# A minibinder interface with an ABM domain-containing protein

The target was an ABM domain-containing protein from Gammaproteobacteria.

Target sequence: MFFIEVFERVHRDRESEYLQLSRDNDIIVRQNEPGMLIHIQTRVAEDDVSVTYRWQETYTDVDAFRLHRQTPNVQAHMEQLADGILVEPISIVVYCDWPEERQRKWLERTENLSFATLASGYLR

Starting minibinder: GIDKSLSEVTLEELPEYFSEPENAHLLLAYRTLRAKGKSPEAALARVKRDEARYQSAAAGNYSEEDLRNLFRYR

Folding the sequences together gives this model.
């Protein structure tokens, strides 16, 4: 299994629109992507001008995650969020038991990624 | 419904093509791009390109650009 968290900080006055876009996309992801096992969104923080939502996403494997990111509906969705809805770029936390070398190779490809290396537990 | 691949679909055929539930993800992508202000032609072209990339990746054919795009953000 491959598990990530995605943090999306949105303008407070765009929150209702953001939630509707999220629901529309989630319906399609649920119908179209059997490799997505958990796709849940929770409201985790706020301040005077923004609200932060967390997605917890579990995939059958890394390839299922890669395919999710490449679907046309997700590509268009992320572009729309970046156009005035997000306060800042999203951040992604990958939960893993990977060797440090593998983590470093992923970090070379993006600035918005961090790793939460398992101290205990497992991802089957 | 239209029984052809997305690569062959014209603008005139879009209403019928998008009426099929199996194409709902493509309708959502198209509608999202139109809401951002893209022309019908540009939105359809983008959906066709993105679907072709997705199908290639699903078949196991992916590029270094696809690997870099896993986390496409600024």
């Amino acid at each position: 299994m491959f598990f990530i968290e995605v943090f999306e900080r949105v303008h407070r006055d765009r929150e209702s629109e953001y939630l509707q876009l999220s629901r529309d996309n989630d319906i399609i992801v649920r119908q179209n992507e059997p490799g997505m096992l958990i796709h849940i969104q929770t409201r985790v923080a706020e301040d005077d001008v923004s609200v932060t939502y967390r997605w917890q996403e579990t995939y059958t494997d890394v390839d299922a995650f890669r395919l999710h990111r490449q679907t046309p509906n997700v590509q268009a969705h992320m572009e729309q969020l970046a156009d005035g809805i997000l306060v800042e770029p999203i951040s992604i936390v990958v939960y893993c038991d990977w060797p440090e070398e593998r983590q470093r190779k992923w970090l070379e490809r993006t600035e918005n990624l961090s790793f939460a290396t398992l101290a205990s537990g497992y991802l089957r | 419904g239209i029984d052809k691949s997305l690569s062959e679909v014209t603008l005139e055929e879009l209403p019928e093509y998008f009426s099929e539930p199996e194409n709902a993800h493509l309708l959502l992508a198209y509608r999202t791009l139109r809401a951002k202000g893209k022309s019908p032609e540009a939105a359809l072209a983008r959906v066709k390109r993105d679907e072709a990339r997705y199908q290639s990746a699903a078949a196991g054919n992916y590029s270094e650009e696809d690997l870099r795009n896993l986390f496409r953000y600024r």

All structures and binding effects described here came from computation rather than experiment.

## Helices 2 and 3 and the C-terminal tail

The first trial, L33F+R46A, was predicted to bind more weakly than the starting design, which remained the running best. Binder L33 had rested on target A76, and binder R46 had formed a salt bridge with target E79. The variant had no reliable pose. Alanine cannot pair with a carboxylate, a plausible cost, but the substitutions were not tested separately.

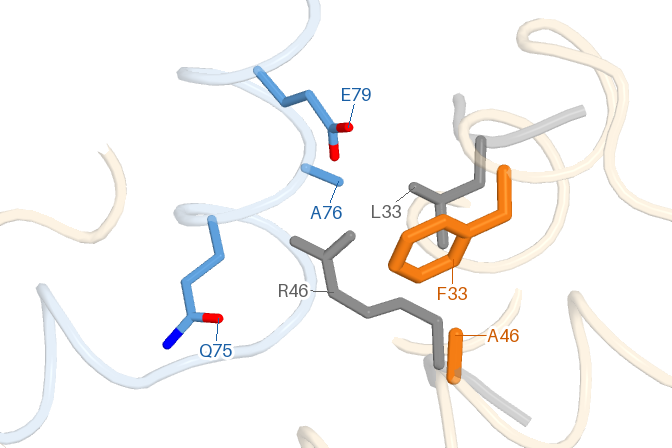
L33F+R46A near target Q75, A76 and E79, with old side chains gray, new ones orange and target residues blue. In every panel, a dashed line is a polar contact in that particular model; the description keeps to bonds found in a majority of the models.

With Y54W+Y73M, predicted affinity was far lower, and both were dropped. Y54, in binder helix 3, had lain against target L67, Q70 and T71. Y73, in the tail, had hydrogen-bonded to target R69 and touched M78 and I90. No dependable pose emerged, so either the larger ring at 54 or the loss of the phenol at 73 could have been responsible.

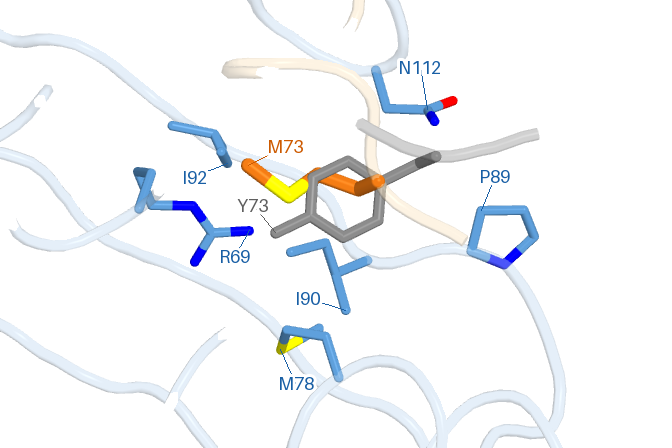
Y73M among target R69, M78 and I90.

T32I+K38H was predicted to bind more weakly and was set aside. Binder T32 had sat against target A76 and Q80, while the loop residue K38 only grazed target E79. Isoleucine added bulk and removed a hydroxyl, and histidine gave up most of the positive charge, but the pose was too uncertain to show which mattered.

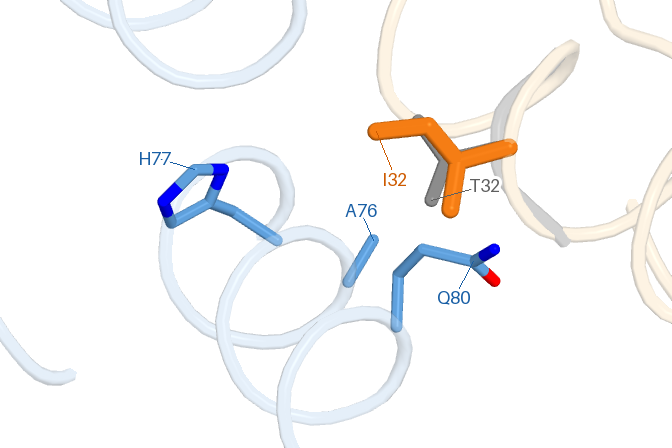
T32I beside target A76, H77 and Q80.

## Helix 2 along target P72 and A76

L33Y gave higher predicted affinity and became the running best. The tyrosine lay on target A76, as the leucine had. Nearby, binder H25 gained a hydrogen bond to target N32, and binder L28 lost contact with target N73. The ring may have seated helix 2 a little differently, though its own contacts did not explain the gain.

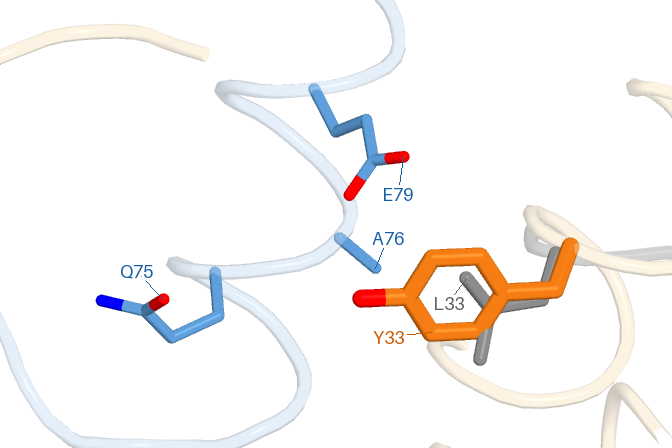
L33Y beside target Q75, A76 and E79.

The next trial, A29F, was predicted to bind far more weakly and was discarded. Binder A29 had packed against target P72, and the variant could not be placed with confidence. The methyl group probably occupied a gap too narrow for a phenyl ring.

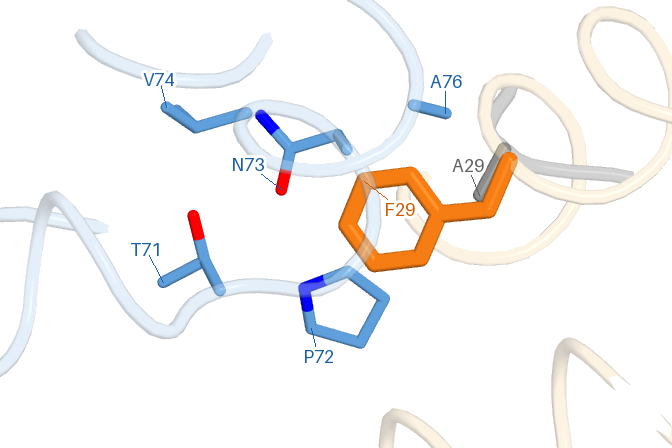
A29F laid onto the earlier design's pose, near target P72, N73 and A76.

For A29H, predicted affinity was far lower, so alanine stayed. Again no trustworthy pose replaced the alanine's contact with target P72. A smaller, polar ring fared poorly too, suggesting that bulk was the obstacle rather than hydrophobicity.

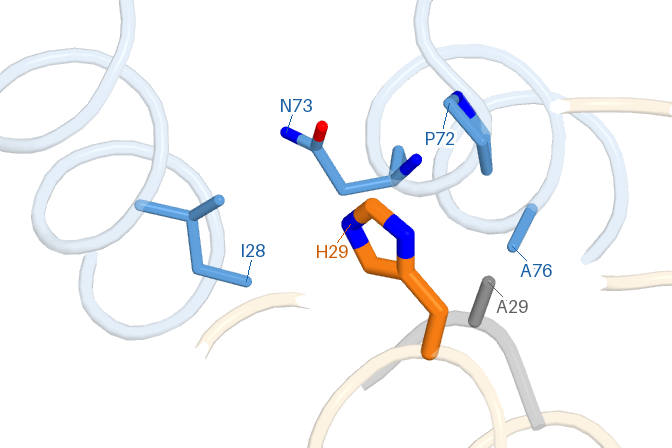
A29H near target I28, P72, N73 and A76.

Y33F+D50E left predicted affinity about the same and was not adopted. Binder F33 kept the contact with target A76, while E50, in helix 3, retained target P72 and also reached Q75. Binder H25 lost its hydrogen bond to target N32, and binder L28 regained target N73. The hydroxyl at 33 thus seemed dispensable, unless the glutamate compensated, making R46A the likelier cause of the first trial's result.

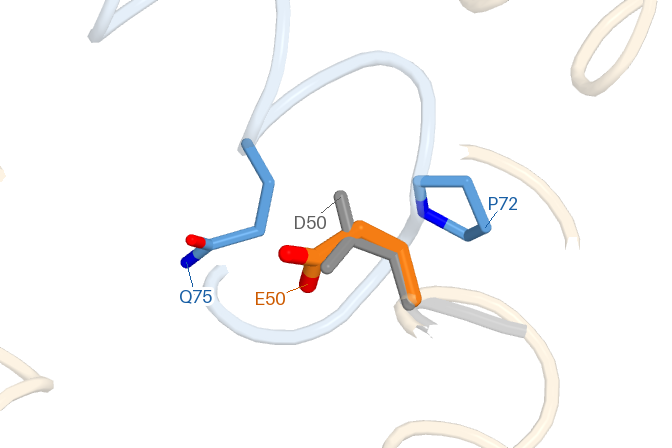
D50E beside target P72 and Q75.

## Helix 4 and the face of helix 2

The design carrying H25Y+L67D was predicted to bind more tightly and took over as the running best. Binder Y25 gave up the histidine's hydrogen bond but spread across target N32, P72 and N73. In helix 4, L67 had merely leaned on target R109, whereas D67 formed salt bridges with target R66 and R109. Broader packing and complementary charge were both plausible contributors.

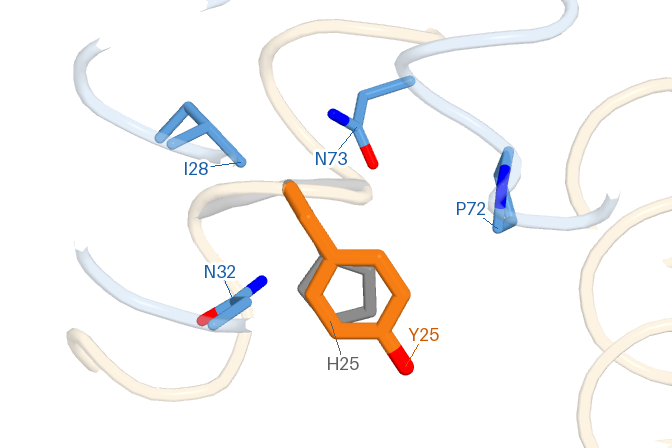
H25Y among target I28, N32, P72 and N73.

Predicted affinity was lower for Y33L+K36I+Y62E+F71I, and none of these was kept. Binder L33 still touched target A76, but I36 lacked the lysine's salt bridge to target D83, and E62 scarcely reached target R66, where the tyrosine had packed. Binder I71 kept target F65 and T110 while losing I92, V94, W106 and L113. A new salt bridge from binder K38 to target E79 apparently could not offset these losses, whose separate costs were unknown.

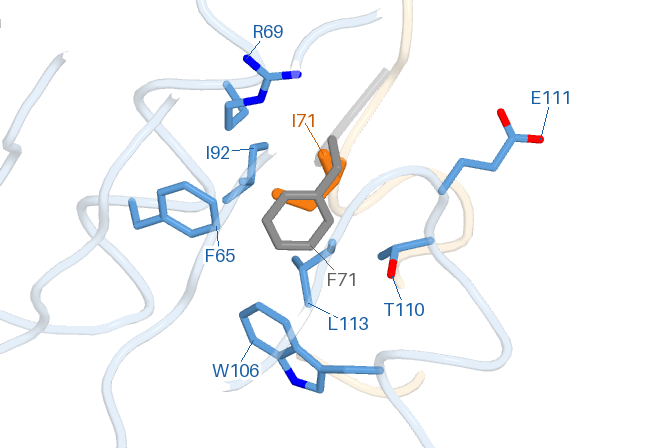
F71I near target F65, I92, W106, T110 and L113.

F71W was predicted to bind about as tightly as the running best, which kept its phenylalanine. The tryptophan met the same largely hydrophobic patch of target F65, I92, W106, T110 and L113, missing only V94. This site seemed to accommodate a larger aromatic ring without rewarding it.

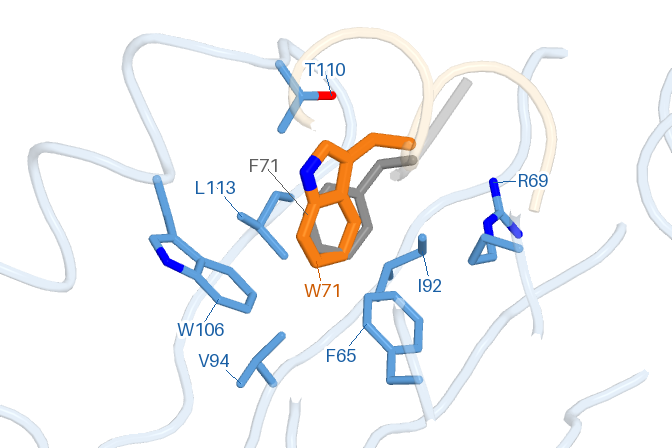
F71W among target F65, I92, V94, W106 and L113.

Back in helix 2, A29W gave far lower predicted affinity and was rejected. Its pose was unreliable, as with phenylalanine and histidine. All three results fitted the inference that a ring here kept the binder helix from settling against target P72.

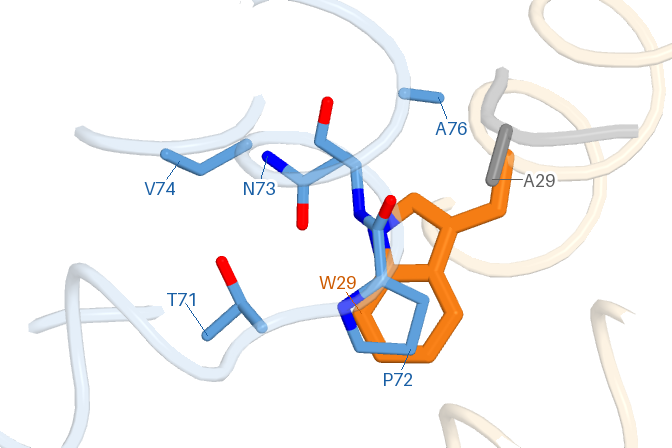
A29W laid onto the earlier design's pose, near target P72, N73 and A76.

## The tail and the edges of the interface

With L28Q+R74L, the binder was predicted to bind more tightly, and both substitutions were carried forward. Binder Q28 kept target I28 and N73 and traded the leucine's packing on target D24 and N25 for a hydrogen bond to the D24 backbone. At the C-terminus, R74 had made no lasting contact, whereas L74 lay against target M78. Binder F71 also shifted from target I92 and T110 toward F2 and W98. An amide at a polar edge and a hydrophobic anchor for the tail could each have helped.

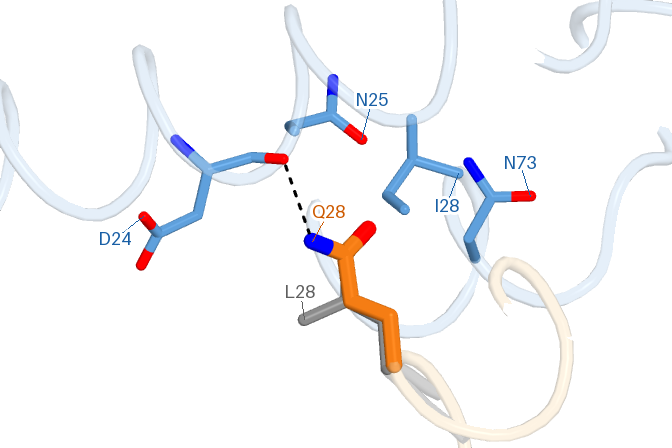
L28Q near target D24, N25, I28 and N73.

Predicted affinity was higher with G1R+S5P+Y62F+D66S, which became the running best. Binder positions 1 and 5 made no persistent target contact before or after. F62, in the loop before helix 4, extended the tyrosine's contact with target R66 to D63 and L67. Binder D66 had only brushed target Q70, but S66 packed against it and made a backbone hydrogen bond, while binder R53 and N69 also gained hydrogen bonds to it. This network may have outweighed binder F71's loss of target F2, F65 and V94, though no substitution could be credited alone.

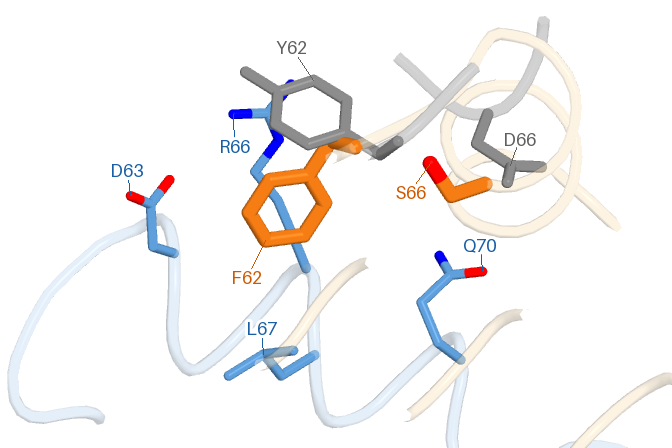
Y62F+D66S beside target D63, R66, L67 and Q70.

A57E+L70I was predicted to bind more weakly and was not retained. In helix 3, E57 reached target L67 and Q70, which the alanine had hardly touched, and hydrogen-bonded to Q70, but binder R53 lost its own bond there. In helix 4, I70 kept target F65, R66 and W106 and the backbone hydrogen bond to R69, yet no longer packed against that arginine. The glutamate may have displaced an existing partner, or the β-branched isoleucine may have fitted less well.

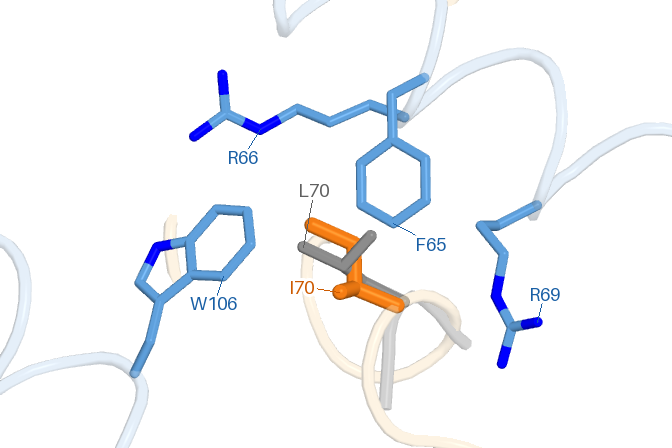
L70I among target F65, R66, R69 and W106.

The reversion L74R gave lower predicted affinity, so leucine stayed. In the running best, binder L74 had come to lie against target I90, S91, I92 and T110, whereas arginine touched only P89. Binder L70 also lost target F65 and W106, although binder F71 regained F65 and I92. This lone substitution suggested that a nonpolar side chain anchored the tail better, and that R74L had contributed to the earlier gain.

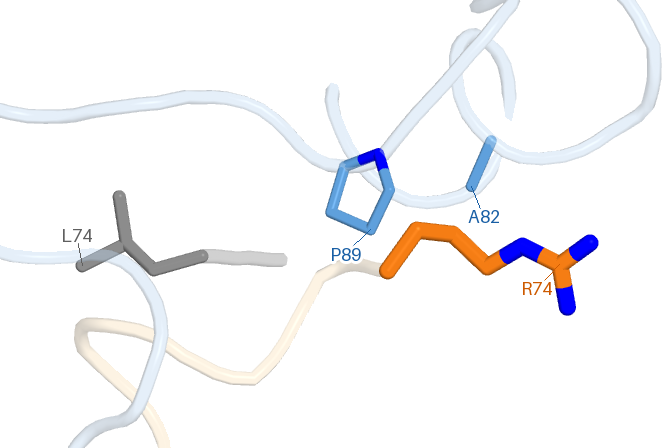
L74R near target A82 and P89, with the old binder laid onto the new pose.

For A57L+Y73F, predicted affinity was essentially unchanged, and the running best stood. Binder L57 packed on target Q70, while binder R53 and S66 lost their hydrogen bonds to it. Binder F73 kept target M78 and E79 but lost A82 and the backbone pairing with I90. Fresh contacts, including binder F71 with target L113, may have balanced these losses.

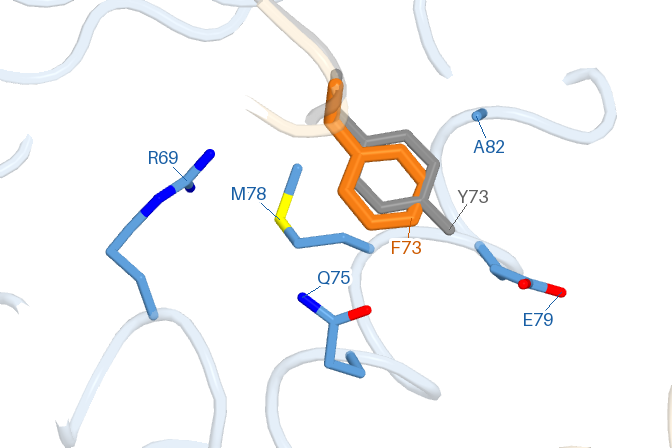
Y73F near target M78, E79 and A82.

## The interface as a whole

The best design came from the thirteenth trial and was predicted to bind far more tightly than the starting minibinder. It carried G1R+S5P+H25Y+L28Q+L33Y+Y62F+D66S+L67D+R74L.

Final sequence: RIDKPLSEVTLEELPEYFSEPENAYLLQAYRTYRAKGKSPEAALARVKRDEARYQSAAAGNFSEESDRNLFRYL

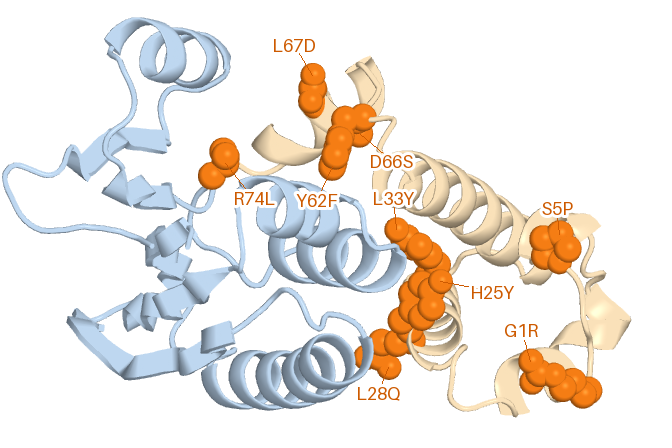
The final complex, with the target pale blue, the binder pale orange and side chains that differ from the start as orange spheres.

Along binder helix 2, the predictions favored a small alanine at 29 against target P72, flanked by aromatic rings at 25 and 33 over target N73 and A76. Complementary charges accompanied the better designs: binder K36 with target D83, R46 with E79, and D67 with R66. Target Q70 was best served by hydrogen bonds from binder R53, S66 and N69, with Y54 packed alongside.

Toward the C-terminus, the predictions favored nonpolar packing: F62 on target D63, R66 and L67, L70 and an aromatic residue at 71 near target W106, a ring at 73 on target M78, and leucine at 74 on the target strand around I92.

The clearest things to avoid were a ring at binder position 29 and arginine at 74. Removing the charges at 36 or 46, or placing isoleucine at 32, 70 or 71, also appeared unfavorable in the predictions, but was tested only alongside other substitutions.